Student: The target is a putative bacterial transcriptional regulator of the TraR/DksA family.

Target sequence: MTKEQRQKIKEKIIQDLDAMQKEIDELQDKIKPIAPDCSLGRLTRQEMMQEQQVNEHALHEAQIRVNKLKYAIQKIGKDGYGICAECEEEIIFGRLMLLPESTHCVACISQLNR

Starting minibinder: GYEALVRRYERTVREARGMDAEDRYEALVDLYEVLADFYEENPGENPEEVQRMMDEVIRLIIAAGREIRAQNQ

Here is the predicted structure of the unmutated complex.
């Protein structure tokens, strides 16, 4: 991986962190309790509980990605970044520009996730 | 050690306030790498305090990135 590619990925990491923090803030607002008798309470209690469960899951996944992105910031300047941890082949640049937190190539991540 | 890490953190954050957004961004990313390496290599040395510094630096990096994008608009 070239120094130029590494710089572009570093910028992508920070852009994704910013976007994920905004998403987390929005999700945290959505999971706050809604007063049962407010004029905006048109949803049934069951629909409100289902929506809250969806938002809580999304919040959890967003936090996981944030932690992976922080780890990527720590590693981006090091020689091992962008090398699959399982097969030791280079992770293609296009994958890292989409998911800079990746530690595995597509083939190996499929094996680990089964 | 930890005391040198804290001095570097305080100096870098203070000096970064006087930099333009692009220079501040790069200085803070470099600081984050140093803090995170210390946290990983020295897990028994003030881990909560190191984590707090890391969290603050992330906030500052994001803010600098927002300034850069606003200047390019």
């Amino acid at each position: 991986m070239t120094k130029e590619q590494r710089q572009k990925i570093k910028e992508k990491i920070i852009q994704d962190l910013d976007a994920m923090q905004k998403e987390i803030d929005e999700l945290q607002d959505k999971i706050k309790p809604i007063a049962p008798d407010c004029s905006l309470g048109r949803l049934t209690r069951q629909e409100m509980m289902q929506e809250q469960q969806v938002n809580e899951h999304a919040l959890h996944e967003a936090q996981i990605r944030v932690n992976k992105l922080k780890y990527a910031i720590q590693k981006i300047g090091k020689d091992g970044y962008g090398i699959c941890a399982e097969c030791e082949e280079e992770i293609i640049f296009g994958r890292l520009m989409l998911l800079p937190e990746s530690t595995h190539c597509v083939a190996c991540i499929s094996q680990l996730n089964r | 050690g930890y005391e040198a890490l804290v001095r570097r953190y305080e100096r870098t954050v203070r000096e970064a306030r006087g930099m333009d957004a692009e220079d501040r961004y790069e200085a803070l990313v470099d600081l984050y790498e140093v803090l995170a390496d210390f946290y990983e290599e020295n897990p028994g040395e003030n881990p909560e305090e190191v984590q707090r510094m890391m969290d603050e630096v992330i906030r500052l990096i994001i803010a600098a990135g927002r300034e850069i994008r606003a200047q390019n608009q």

Tutor: Every structure and every effect on binding here comes from computational prediction, and none is measured.

Student: Does predicted binding rise after A36G/D37K/E40N in the binder?

Tutor: No, it falls sharply. In the baseline's second helix, A36 rests against target Q74, while D37 and E40 hydrogen-bond to that glutamine and form salt bridges with target K78 and K75, respectively. The candidate cannot be placed reliably on the target. Removing two acids and adding a lysine probably suits this positive patch poorly, though the mutations' effects can't be separated.

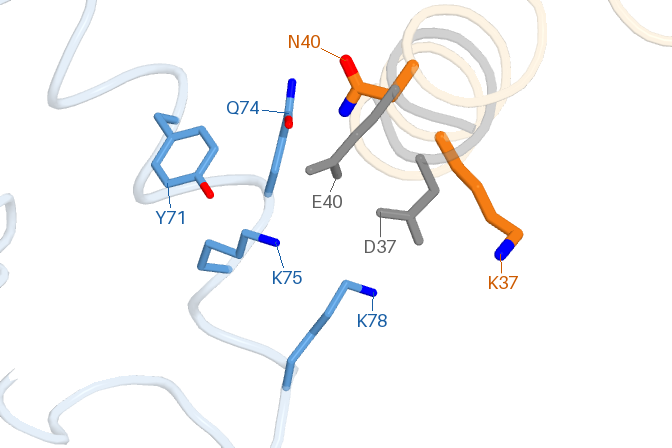
E40N and D37K near target Q74, K75 and K78, with old side chains gray, new ones orange and target residues blue. Only one of the repeated predictions is pictured each time, with dashes for its possible hydrogen bonds; the description keeps to bonds found in a majority of the models.

Student: Does the Y32F candidate lose affinity for the target?

Tutor: Yes, it is predicted to lose a great deal. Binder Y32, in helix 2, lies against target K70 and I73, whereas phenylalanine touches I73 and Q74. Binder D37 loses its hydrogen bond to Q74, although binder D55 gains a salt bridge with K70. The tyrosine hydroxyl may help position the ring on this partly polar surface.

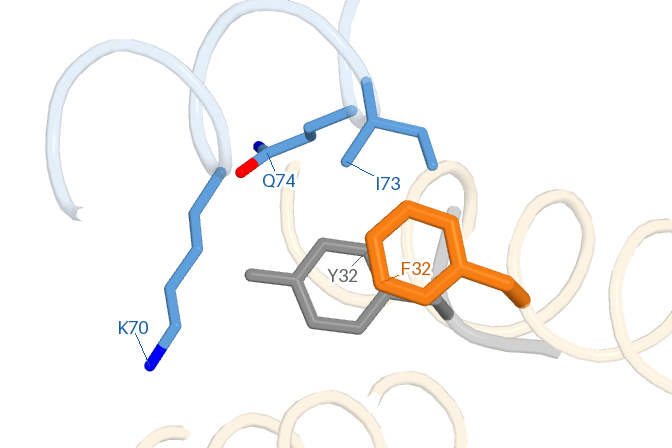
Y32F beside target K70, I73 and Q74.

Student: Does D37T/D55S/I58M improve binding, or is it a liability?

Tutor: It's a serious predicted liability, leaving no dependable bound arrangement. Threonine lacks the charge that D37 offers target K78. In binder helix 3, D55 only grazes target K70, while I58 sits against target L17 and K70. Losing two acids near lysines is a plausible cause, but methionine could contribute too.

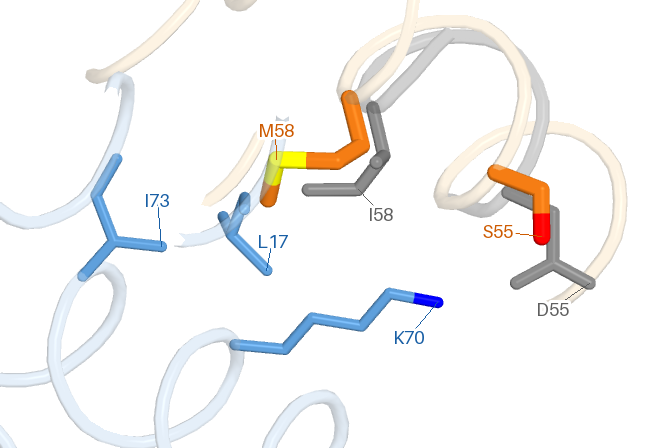
I58M and D55S with target L17, K70 and I73.

Student: What's the binding verdict on E40N alone?

Tutor: Unfavorable: much weaker predicted binding, with no clear placement on the target. Asparagine is neutral and shorter than glutamate, so it cannot keep the salt bridge to target K75 and may struggle to reach Q74. This mutation is damaging even without the first candidate's other changes.

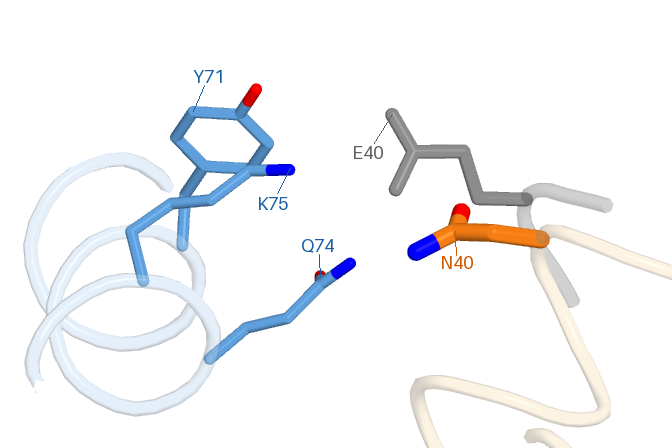
E40N beside target Y71, Q74 and K75.

Student: Tell me whether binding rises after E26H.

Tutor: No, it stays about flat in the prediction. E26, in binder helix 2, hydrogen-bonds to target Q7 and forms a salt bridge with K10, while histidine merely brushes Q7. Those interactions therefore seem dispensable. The starting design remains the baseline.

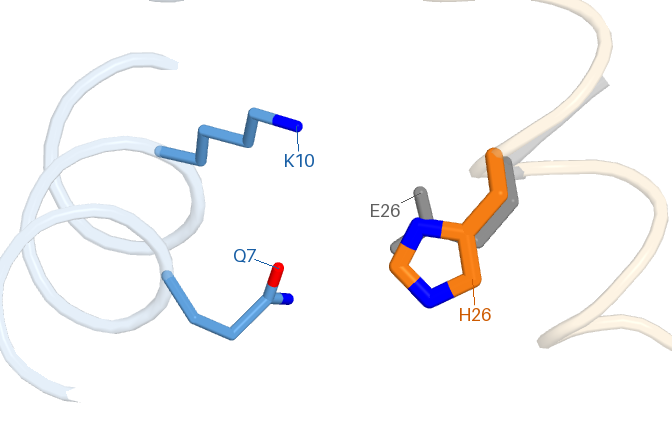
E26H with target Q7 and K10.

Student: Does the E40H candidate lose affinity?

Tutor: Yes, predicted affinity drops steeply, and the complex becomes too uncertain to read contacts from. Histidine can form hydrogen bonds, but like asparagine it offers target K75 no negative charge. Together, the two replacements suggest that glutamate's charge and reach matter beside target Q74 and K75.

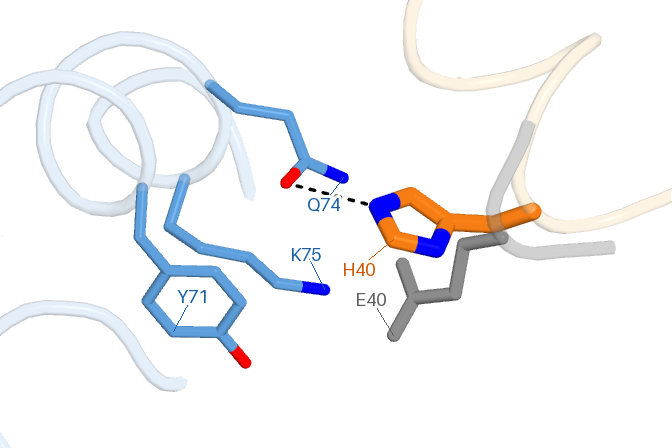
E40H near target Y71, Q74 and K75.

Student: Is E26D an improvement or a liability?

Tutor: It improves predicted binding and becomes the baseline. The shorter acid keeps the salt bridge with target K10 but gives up the hydrogen bond to Q7. These contacts don't explain the gain, especially as histidine loses the same salt bridge at no apparent cost.

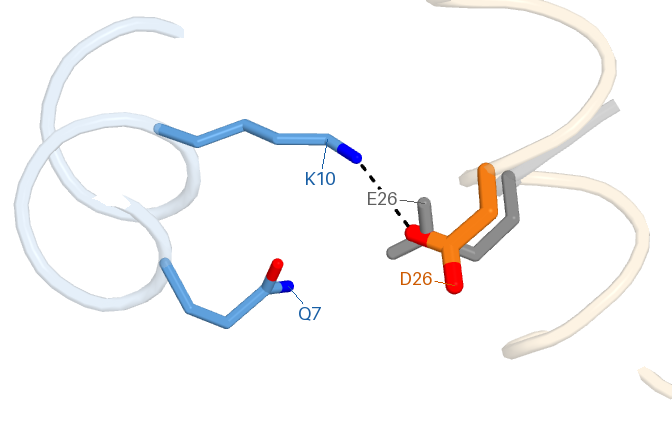
E26D beside target Q7 and K10.

Student: What's the verdict on adding A36N/R66H/R69G to that baseline?

Tutor: Unfavorable: binding is expected to be far weaker, and no convincing complex emerges. R66 and R69, in binder helix 3, both form salt bridges with target D18, though R66 also lies near the like charge of target K22. The candidate removes both arginines and enlarges the small residue facing target Q74. Lost charge pairing, crowding or both could be responsible.

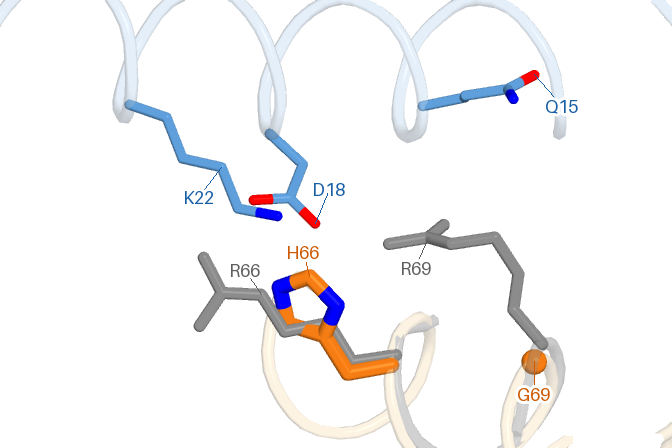
R66H and R69G overlaid on the baseline's pose, near target Q15, D18 and K22.

Student: Does binding rise after E40N/I58L/I62H?

Tutor: No, predicted binding falls heavily, and the binder's position is unresolved. In the baseline, helix 3 covers target L17 with I58 and I62, and I62 also touches target D18. Reshaping one and making the other more polar may disturb that fit. However, E40N is already harmful alone, so this says little about the other two.

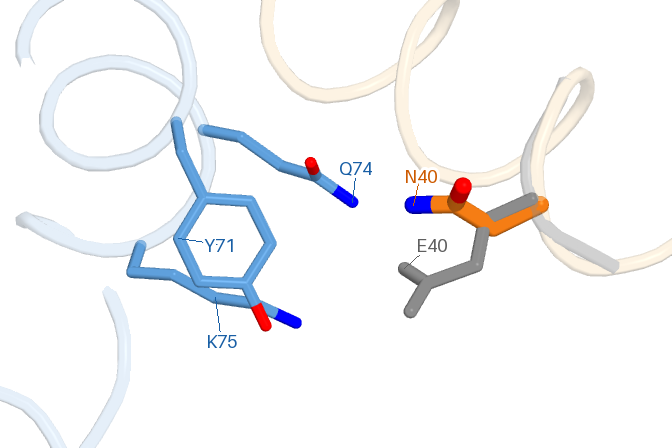
E40N overlaid on the baseline's pose, near target Y71, Q74 and K75.

Student: Does I62V cost any affinity?

Tutor: Yes, modelled affinity is lower. Valine still touches target L17 and D18, so the partners are unchanged. With one carbon fewer, it may fill the space less snugly in this baseline.

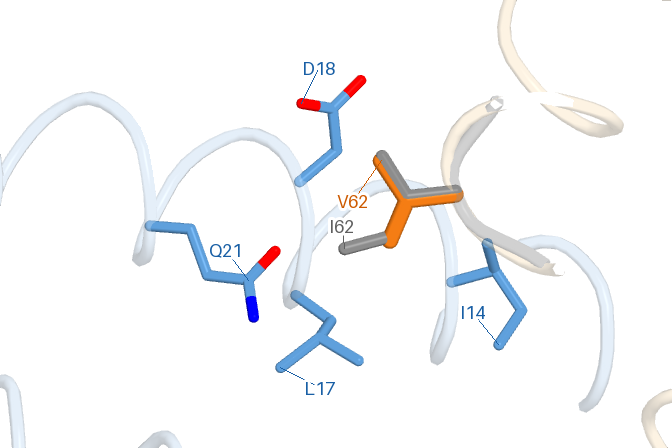
I62V among target I14, L17, D18 and Q21.

Student: Does E33Q/E40N/M54L help binding or hurt it?

Tutor: It hurts badly, by prediction. Binder E33, in helix 2, has a salt bridge with target K78. Glutamine trades that for contact with Q74 and hydrogen bonds to the target backbone at I73 and I76. Binder N40 hardly reaches Q74, binder D37 loses its hydrogen bond there, and binder Y32 loses touch with K70 and Q74. Binder position 54 makes no lasting contact either way. With E40N present again, the effect of E33Q remains open.

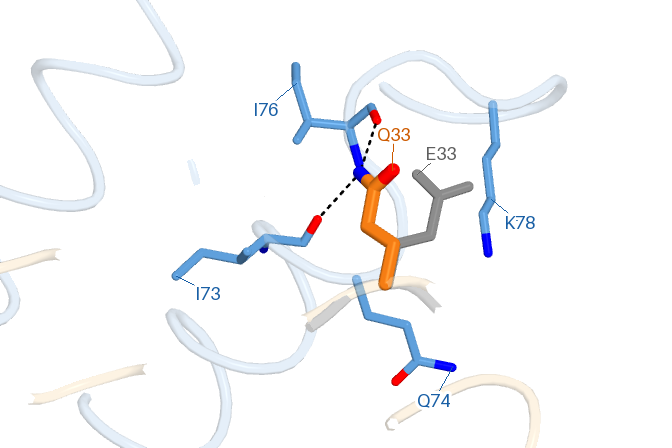
E33Q with target I73, Q74, I76 and K78.

Student: What's the binding verdict on Y25F/V29F/N46G?

Tutor: Favorable: stronger predicted binding, so all three join E26D in the baseline. In binder helix 2, V29 touches only target K10, whereas F29 also reaches I14, I73 and I76. Binder F25 gives up tyrosine's hydrogen bond to the K10 backbone, stays against K10 and I14, and adds target E11. Binder position 46 lies in a loop without steady target contact.

Elsewhere, binder D26 swaps its K10 salt bridge for a hydrogen bond to target Q7, and binder R69 gains contact with target Q15. Covering the target's hydrophobic isoleucines with F29 is an appealing explanation, but no candidate isolates that mutation.

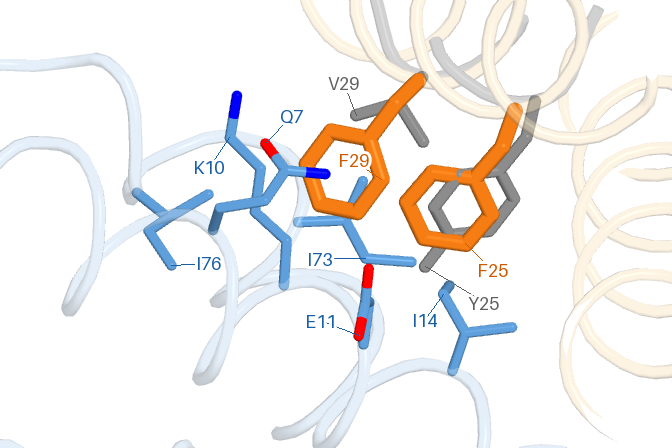
Y25F and V29F with target K10, E11, I14, I73 and I76.

Student: From there, does binding rise after F25A/Y32M/E33S?

Tutor: No, computed binding falls a long way. Alanine scarcely reaches target I14, methionine touches target I73 and Q74 but not K70, and serine loses the salt bridge to target K78. Binder D37 and E40 also lose their hydrogen bonds to Q74, and binder I58 leaves target L17. Trimming these helix 2 side chains together seems to loosen the wider interface.

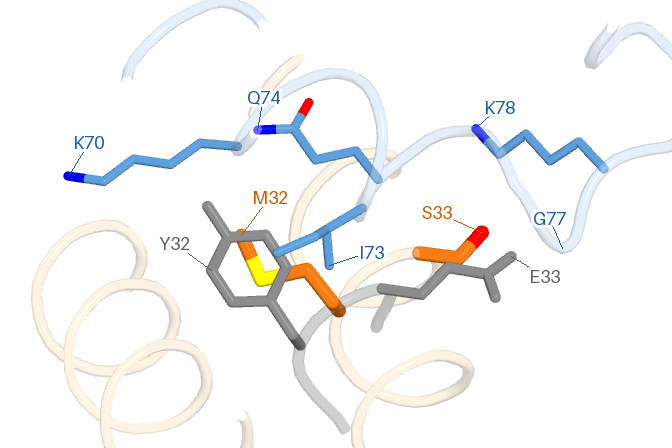
Y32M and E33S near target K70, I73, Q74 and K78.

Student: Does the F29Y candidate lose affinity?

Tutor: No, predicted affinity is preserved. Tyrosine keeps the ring's contacts with target K10, I14, I73 and I76 and adds a hydrogen bond to the K10 backbone. Binder D26 also regains its K10 salt bridge. These polar interactions may only repay the cost of shedding water. The baseline keeps F29.

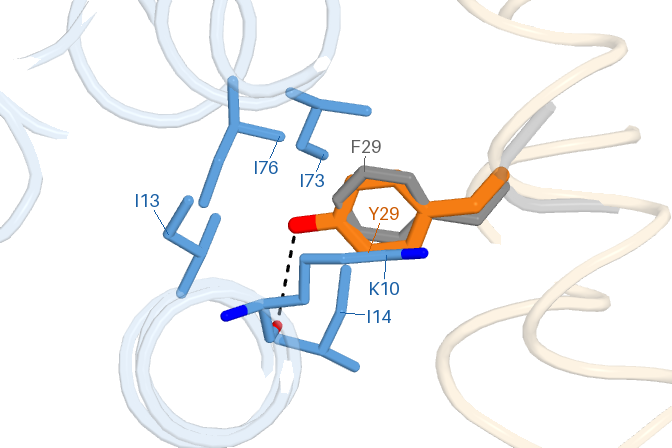
F29Y among target K10, I14, I73 and I76.

Student: Does Y32W/D37L/R69H improve binding, or is it a liability?

Tutor: It's a major liability in the prediction. Tryptophan touches target I73 and Q74 but leaves K70, as phenylalanine and methionine do. Binder L37 and H69 make no stable contact, forfeiting salt bridges to target K78 and D18. Binder E33 also loses K78, and binder A36 loses Q74. Both the bulkier ring and the missing charges may contribute.

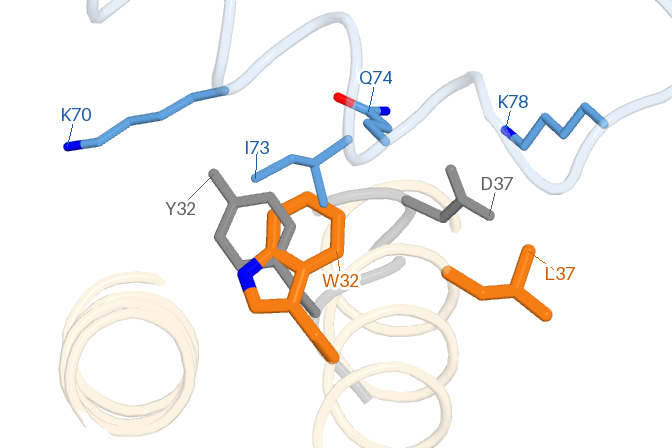
Y32W and D37L beside target K70, I73, Q74 and K78.

Student: What's the verdict on I58E?

Tutor: Indifferent: no real change in predicted binding, so I58 stays. Glutamate still lies against target L17, and it adds a hydrogen bond to target Q21 and a salt bridge with K70. Binder E33 gains contact with target Q74, while binder Y32 loses K70, so that contact alone seems unlikely to explain tyrosine's value. Position 58 probably tolerates an acid because it borders both hydrophobic and polar groups.

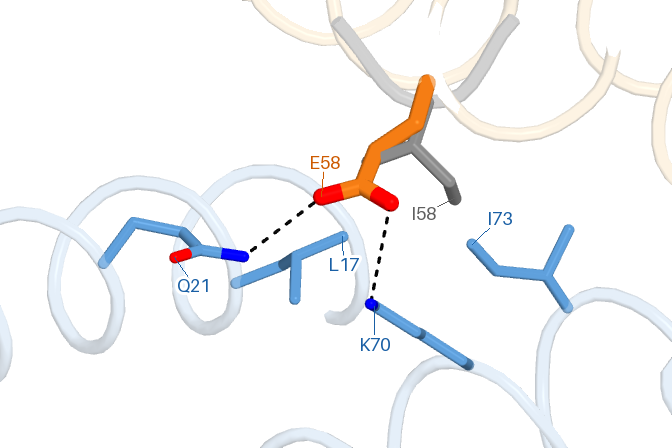
I58E with target L17, Q21 and K70.

Student: Does binding rise after F29M/I62V/R69T?

Tutor: No, it is predicted to stay roughly level, and the baseline stands. Methionine keeps target K10, I14 and I73 but misses I76. Valine keeps target D18 but loses L17, and threonine drops the D18 salt bridge and only skims target Q15. Binder E40 loses its salt bridge to target K75, and binder R66 no longer nestles against D18. The contacts don't explain why so much is tolerated, particularly when I62V alone hurts the earlier baseline.

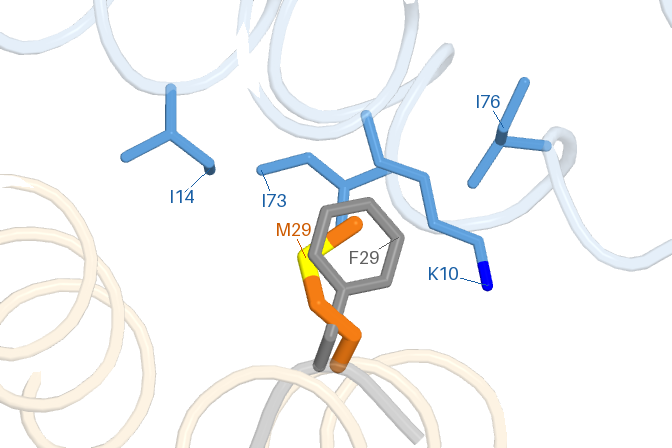
F29M near target K10, I14, I73 and I76.

Student: Which design ranks best overall?

Tutor: The one carrying Y25F/E26D/V29F/N46G. It is predicted to bind far better than the start, with a confidently modelled interface.

Final sequence: GYEALVRRYERTVREARGMDAEDRFDALFDLYEVLADFYEENPGEGPEEVQRMMDEVIRLIIAAGREIRAQNQ

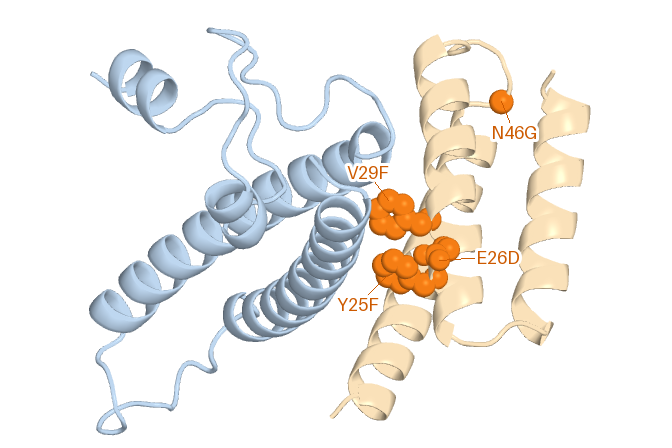
The whole final complex, with the target pale blue, the binder pale orange and side chains that differ from the start as orange spheres.

Student: So what does this target want from a binder?

Tutor: The predictions favor an acidic face on binder helix 2, with E33, D37 and E40 meeting target Q74, K75 and K78, and a small A36 among them. Single mutations most strongly support glutamate at 40 and tyrosine at nearby 32, while positions 33, 36 and 37 change only in combinations. The same helix does well with phenylalanine at 25, aspartate at 26, and a large, mostly nonpolar side chain at 29 spanning target I14 and I73.

On binder helix 3, the predictions favor isoleucine at 62 against target L17 and accept isoleucine or glutamate at 58. Binder I61 rests on target I14 but is never varied. Binder R66 and R69 pair with target D18, though R69 is replaceable in one combination.

They argue against asparagine or histidine at 40, replacing Y32, and stripping several charges or large side chains at once. Extra hydrogen bonds or salt bridges alone are no assurance of stronger predicted binding.